# A nanobody against the ribonuclease P protein

The surface this nanobody covers is made of a short helix, neighbouring β-strands and the loops beside them. It belongs to the protein component of ribonuclease P from Actinomycetota. All structures and binding outcomes described here come from computational prediction, not measurement.

Target sequence: MIDSIRYRWEFAQLRSDGQYRRSGPIGLRWIRDGELPAPRVAFAIGKGVGNAVQRNRIRRRLRELLRSFDQHEQIVPGRYLFIVSQQATTSSFDDLRTHLSRLIGSE

Starting nanobody: EVQLVESGGGLVQTGGSLRLSCTASGSISSFSSMGWYRQVPGTQYELVAGILSDGELIYEDSVKGRFTISRDNAKNTLYLQMNSLKPEDTGMYYCAGYKSSTNTLSWGQGTQVTVSS

Backbone model:
């Protein structure tokens, strides 16, 4: 079960606080929060990453991968902001899986 | 491990005021940012007011001009002054602080605020 980050304050907190990680074309800012019933995620995909079709496609692919990781209980409760660069639109699904696994796991 | 304890909640009539306090068992300055959150049963919690690590203040739109967050390091306490209270302000109020060392939010136990019409 994956929820979405929705509120302005959540984004402000992640930009001010939290840890930063990067794997290839994907950056991550995240904070642990054991009081959340499920992980909350959002994607920062700027206009420079691609057109609307490309941006929606990468958002959909990343969310599907995250749902799969969550089904195997691989995402601790917290807030996760994924920052997407242009190269993500040309990455394979398997490459994106590998990058996300590194960002949310301990490998 | 720093514990946070809220106090100052209670029953108040519409238009009334309360001041919430959040006292840390250790140094409150160990938190880079802090905030007050509220929850109505059956809903998710939401930020009411926060002090970010650079000192910027954030307020939920519905409380702007009525609530004031402040932090007194000498008294080891975070405050929320709540004026012109409305029934929709009713809820459990929590203090929370972010610790960079553990990359986690630390939460208090909560204090109940009930605003009657």
């Amino acid at each position: 079960m994956i929820d979405s980050i929705r509120y302005r304050w959540e984004f402000a907190q992640l930009r001010s606080d939290g840890q930063y990680r990067r794997s290839g074309p994907i950056g991550l800012r995240w904070i642990r929060d054991g009081e959340l019933p499920a992980p909350r995620v959002a994607f920062a995909i700027g206009k420079g990453v691609g057109n609307a079709v490309q941006r929606n496609r990468i958002r959909r692919r990343l969310r599907e991968l995250l749902r799969s990781f969550d089904q195997h209980e691989q995402i601790v409760p917290g807030r996760y902001l994924f920052i997407v660069s242009q190269q993500a639109t040309t990455s394979s699904f398997d490459d994106l899986r590998t990058h996300l696994s590194r960002l949310i796991g301990s490998e | 491990e720093v514990q946070l304890v809220e106090s100052g909640g209670g029953l108040v009539q519409t238009g009334g005021s309360l001041r919430l306090s959040c006292t840390a068992s250790g140094s409150i300055s160990s938190f880079s940012s802090m905030g007050w959150y509220r929850q109505v049963p059956g809903t998710q919690y939401e930020l009411v007011a926060g002090i970010l690590s650079d000192g910027e203040l954030i307020y939920e739109d519905s409380v702007k001009g009525r609530f004031t967050i402040s932090r007194d390091n000498a008294k080891n306490t975070l405050y929320l002054q709540m004026n012109s209270l409305k029934p929709e302000d009713t809820g459990m109020y929590y203090c929370a602080g972010y610790k960079s060392s553990t990359n986690t939010l630390s939460w208090g136990q909560g204090t109940q605020v009930t605003v009657s019409s």

Numbering is sequential along each chain, not by an antibody scheme. Target residues are always marked as such, and the rest are the binder's.

At the start, framework residues Y37 and L47 rest against target W9 on the helix, while S33 and S53 hydrogen-bond to target D17 and S16, respectively. CDR3 runs alongside target W30 to D33, and framework residues Y45 and W107 also reach target D33. Each step is compared with the baseline, the best design up to that point.

## CDR3 on the strand, CDR1 by the helix

If the baseline acquires L105→S, which way does binding move? Downward, the prediction says. In CDR3, L105 pairs its backbone with that of target R32 and leans on target D33. Serine only grazes target R32, and nearby N103 loses its original hydrogen bonds, though it forms a different one. Leucine may help hold this stretch in register, and it stays.

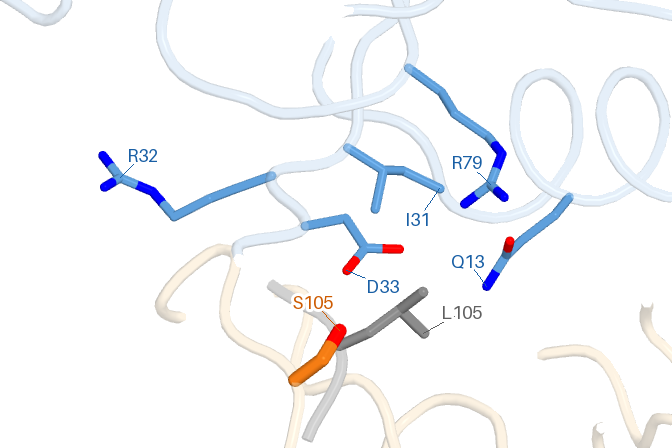
L105→S is shown with target R32 and D33, with the old side chain in gray, the new one in orange and target residues in blue. The close-ups each come from a single predicted structure, whose polar contacts are dashed; a bond that most other predictions lack is treated as absent in the text.

Is binding enhanced by S32→A? No, it is predicted to be essentially unaltered. Serine and alanine alike only brush target D17 from CDR1, so the hydroxyl seems to contribute little here. The baseline is kept.

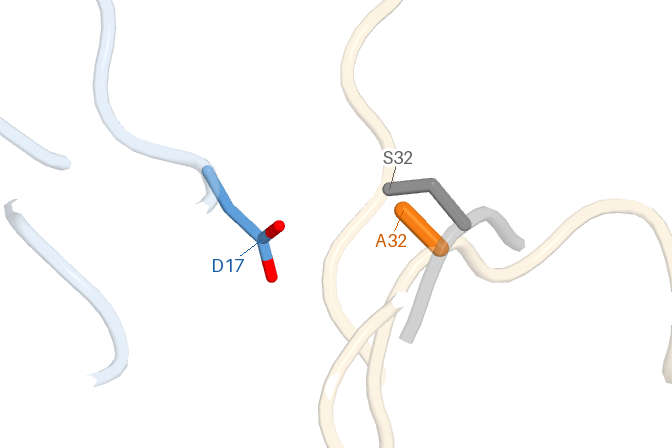
S32→A is shown beside target D17.

Would N103→W make a stronger or weaker binder? A far weaker one, as modelled. In CDR3, N103 lies against target Q19, hydrogen-bonds to the backbone of target Q19 and W30, and pairs main chains with target R32. The variant cannot be placed reliably, so its contacts are unknown. A bulky indole probably cannot stand in for the small amide.

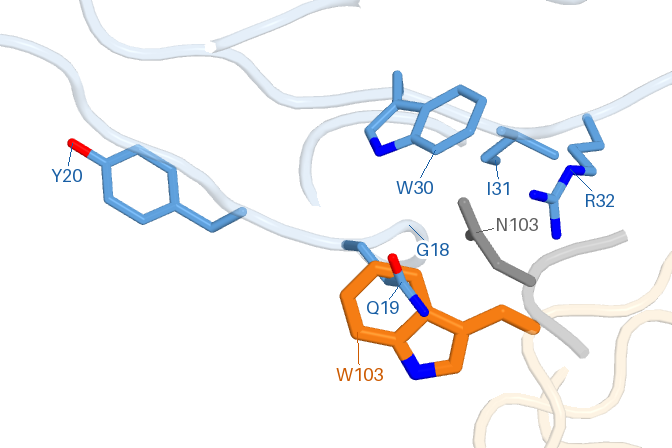
N103→W is laid onto the baseline's pose near target Q19, W30 and R32.

Does L105→V damage the interface? Yes, predicted binding suffers badly. Valine still touches target D33 but loses the backbone pairing with target R32, and N103 lets go of the backbone of target Q19 and W30. Being hydrophobic is apparently not enough. Valine is shorter and branches closer to the main chain, which may disturb the pairing.

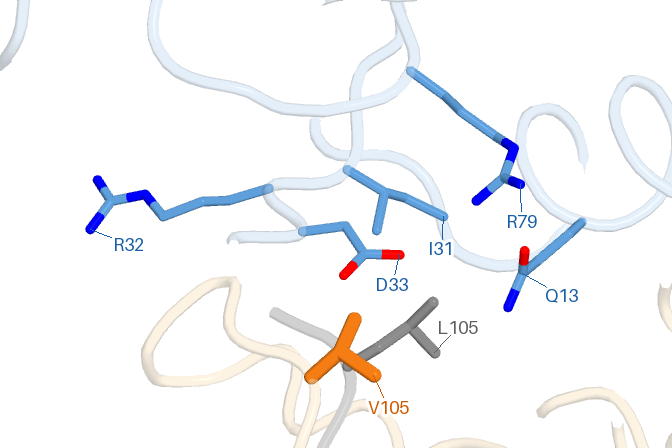
L105→V is shown with target I31, R32 and D33.

## Around the end of the helix

In what direction, if any, does D54→N move binding? Upward, by prediction. In CDR2, D54 has no lasting contact, whereas asparagine settles against target S16 and hydrogen-bonds to it through the backbone. S53 also gains backbone bonds to target S16 and D17. Removing a negative charge may ease the loop's approach to the acidic target D17. N54 is carried forward.

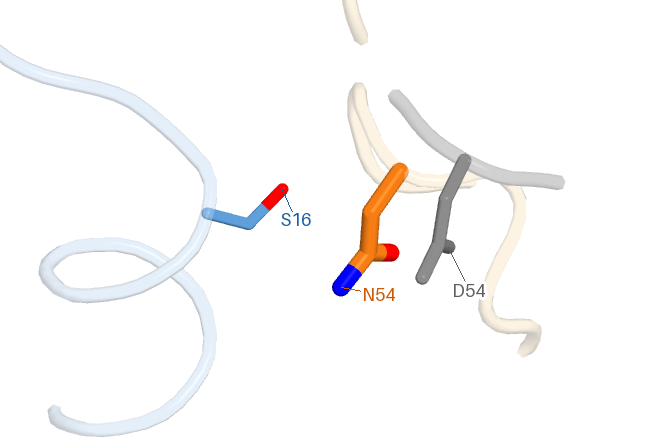
D54→N is shown beside target S16.

Would the S33→L variant bind better or worse than the baseline? It is expected to bind far worse. S33 in CDR1 hydrogen-bonds to target D17, and with leucine no dependable binding arrangement emerges. Leucine lacks the hydroxyl and is probably too large for the space beside the helix.

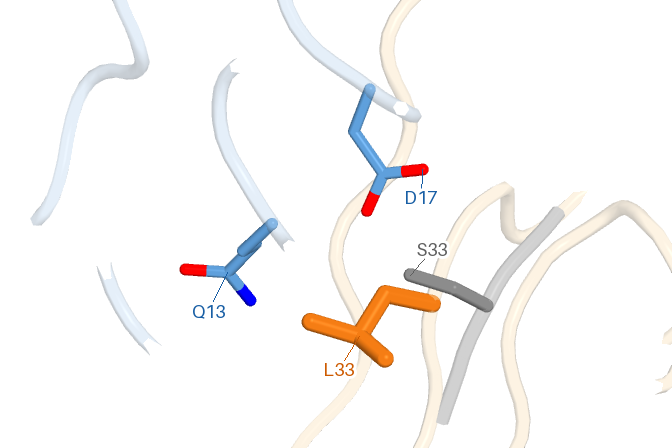
S33→L is laid onto the baseline's pose near target Q13 and D17.

Suppose the baseline takes on S33→A, Y98→N and S100→N: where does binding go? Sharply downward, in the prediction. A33 touches target D17 without serine's hydrogen bond. In CDR3, Y98 covers target D17, G18 and I31, while N98 keeps target I31 and bonds to the backbone of target D17. Position 100 loses a faint contact with target Q19, and Y45 loses its hold on target D33, L36 and R79. No single mutation can be blamed.

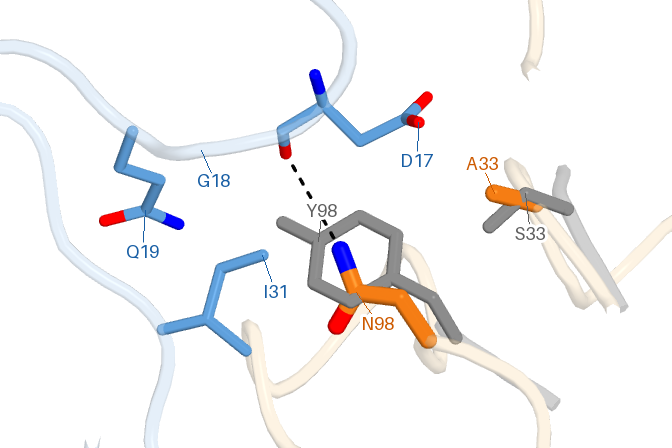
Y98→N and S33→A are shown with target D17, G18 and I31.

Does S32→K enhance binding? No, computed binding is about the same. S32 has no stable contact in this baseline, and lysine only skims target D17 despite their opposite charges. S33 gains hydrogen bonds to the helix while S53 loses some, perhaps an even trade. The mutation is not adopted at this step.

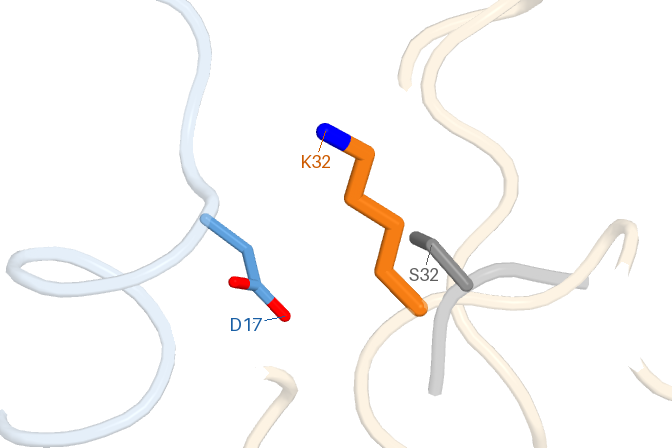
S32→K is shown beside target D17.

## CDR3 between strand and helix

Is the binder stronger or weaker with N103→Y? It is predicted to be much weaker. Asparagine's bonds to the backbone of target Q19, W30 and R32 give way to a complex too uncertain to interpret. Tyrosine can form hydrogen bonds, but its hydroxyl sits beyond a rigid ring, probably too far out to replace the amide.

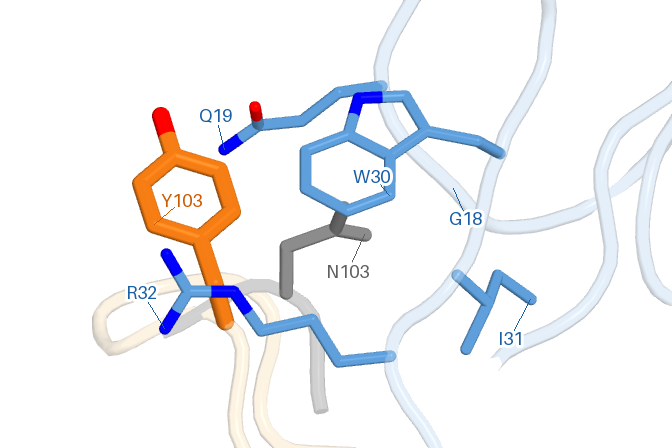
N103→Y is laid onto the baseline's pose near target Q19, W30 and R32.

Does N103→L harm the interface? Yes, modelled binding falls steeply, and again there is no trustworthy placement. Leucine is close to asparagine in size, but its side chain cannot hydrogen-bond to the backbone of target Q19 or W30. This suggests that the position needs polar chemistry as well as fit.

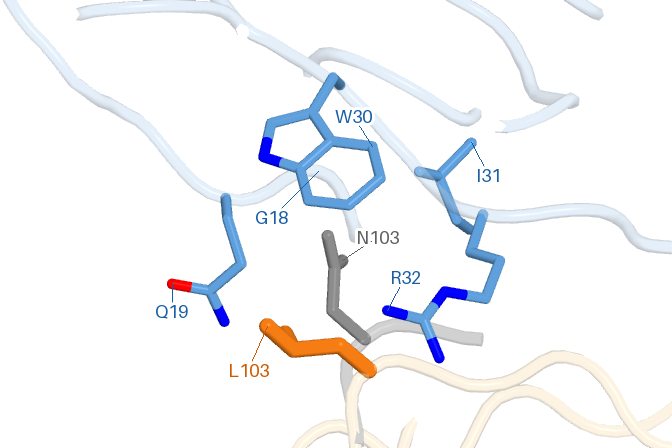
N103→L is shown with target Q19, W30 and R32.

Which way, if at all, does Y98→V shift binding? Upward, as computed. Valine gives up tyrosine's contact and hydrogen bond with target G18, keeps target D17 and I31, and adds target Q13. Nearby, S32 gains a hydrogen bond to target D17, while S53 and N54 lose their backbone bonds to the helix. A compact nonpolar side chain may fit better between helix and strand. V98 joins the baseline.

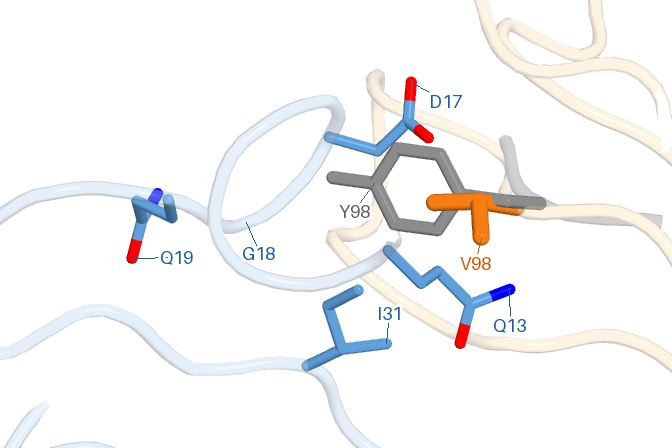
Y98→V is shown with target Q13, D17, G18 and I31.

## The CDR loops across the site

Does a variant with S32→K, K99→L and S100→P bind better or worse than the baseline? Better, according to the prediction. K32 rests against target D17 in place of serine's hydrogen bond. S33 gains contacts with target W9 and Q13 as Y37 gives some up. CDR3 positions 99 and 100 make no steady contact before or after.

Since S32→K alone is neutral on an earlier baseline, leucine or the rigid proline may help by shaping the loop, but the contacts do not settle this. All three mutations are carried forward.

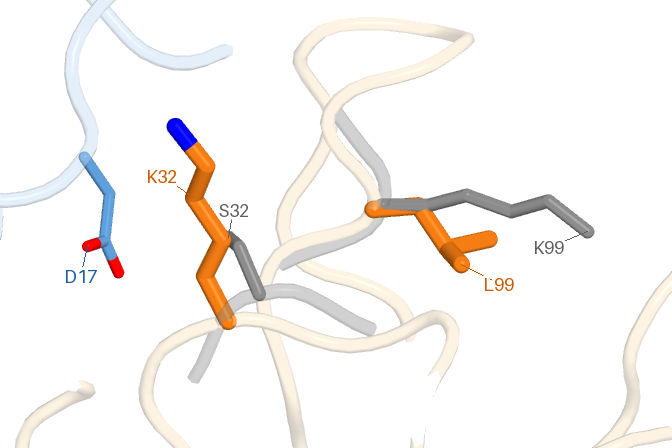
S32→K and K99→L are shown with target D17.

If I28→L, S53→G and L105→M are added, which way does binding move? It is expected to drop. Position 28 in CDR1 stays off the target. G53 replaces serine's glancing contacts with backbone bonds to target S16 and D17, and M105 keeps leucine's contacts with target R32 and D33. Elsewhere, S33 and L52 lose touch with target W9. That may matter, but the contacts at the mutated positions do not explain the decline.

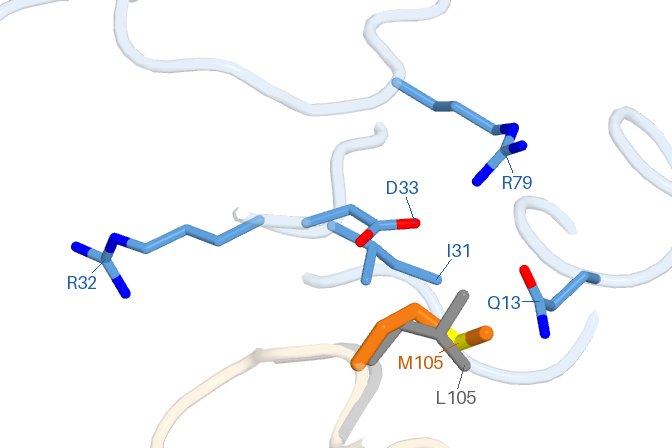
L105→M is shown with target I31, R32 and D33.

Is binding improved by S53→T? No, it is essentially unchanged in the prediction. Threonine turns a light touch on target S16 and D17 into a hydrogen bond with target S16. Such a bond may gain little over one made with water. The baseline keeps S53.

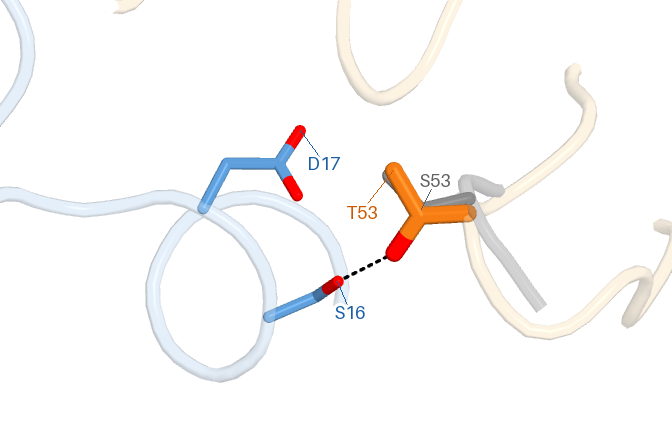
S53→T is shown with target S16 and D17.

Would M34→Q, N103→Q and T104→D together give a stronger or weaker binder? A far weaker one, by prediction. In CDR1, Q34 loses methionine's marginal contact with target W9, and S33 loses contacts with target W9 and Q13. Yet Q103 keeps the bonds to target W30 and R32, and D104 forms a salt bridge with target R32, which threonine only rests against. Attractive local contacts can thus accompany a poor outcome, and the responsible mutation is unknown.

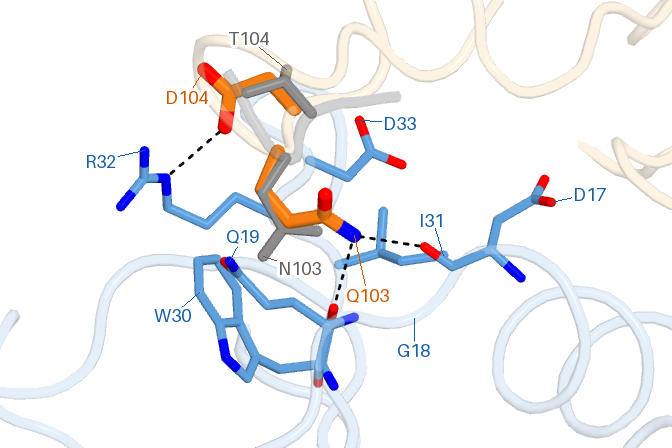
N103→Q and T104→D are shown with target D17, Q19, W30 and R32.

Does the reversal V98→Y damage the interface? Yes, binding is predicted to suffer. Tyrosine retains target D17 and I31 but loses valine's contact with target Q13. Valine is therefore favored over tyrosine in two backgrounds, supporting the idea that it fits this space better.

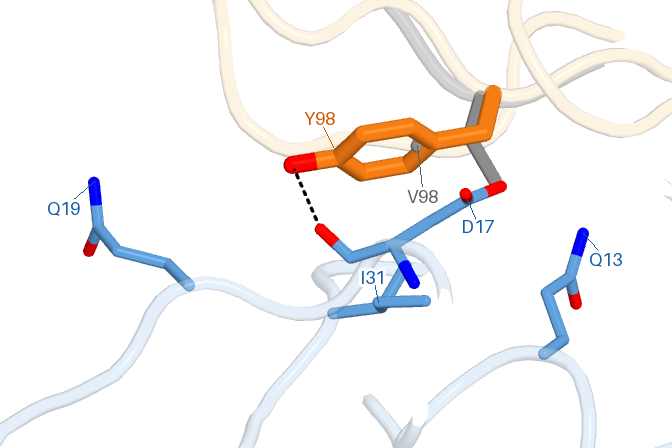
V98→Y is shown with target Q13, D17 and I31.

In what direction, if any, do N54→D, V98→Y and L99→K move binding? Downward, as modelled. Positions 54 and 99 have no persistent contact in either form, while position 98 again loses target Q13. V98→Y alone also lowers predicted binding, so this step says little about the other two mutations.

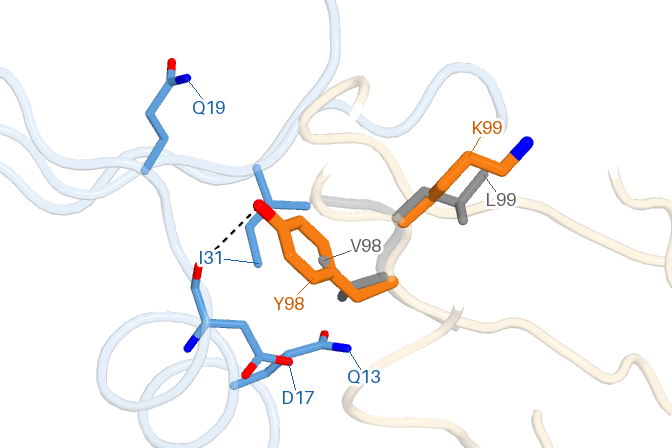
V98→Y and L99→K are shown with target Q13, D17 and I31.

## The whole interface

The best design carries S32→K, D54→N, Y98→V, K99→L and S100→P. It is predicted to bind far better than the starting nanobody, and its interface is modelled with confidence.

Final nanobody: EVQLVESGGGLVQTGGSLRLSCTASGSISSFKSMGWYRQVPGTQYELVAGILSNGELIYEDSVKGRFTISRDNAKNTLYLQMNSLKPEDTGMYYCAGVLPSTNTLSWGQGTQVTVSS

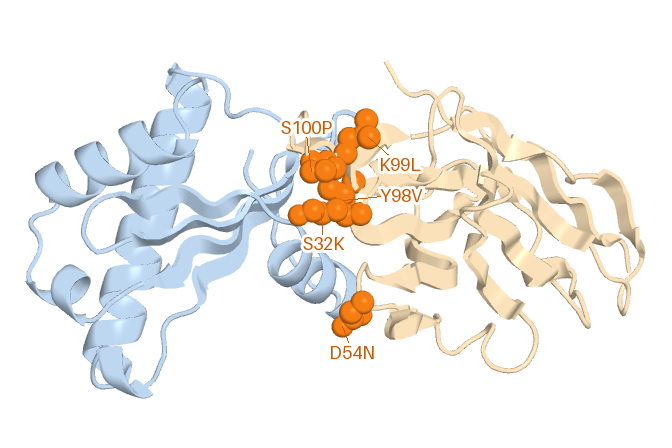
The final complex is shown with the target in pale blue, the binder in pale orange and the side chains that differ from the start as orange spheres.

Along the strand, the predictions favor a CDR3 whose backbone pairs with target R32. That calls for the small amide of N103, which bonds to the backbone of target W30, and for leucine at 105 against target D33. Framework W107 extends this patch over target D33 and E35, though no step tests it.

At the helix, they favor a small, polar S33 bonding to target Q13 and D17, and a compact, nonpolar V98 among target Q13, D17 and I31. Y37, L47, L52 and I58, also untested, surround target W9. Neutral N54 is preferred to aspartate when introduced, although its contact does not persist, and K32, L99 and P100 are supported only as a group.

The predictions disfavor aromatic residues or leucine at 103, serine or valine at 105, leucine at 33 and tyrosine at 98. They also caution against judging a design by a new hydrogen bond or salt bridge alone, since neither guarantees better predicted binding.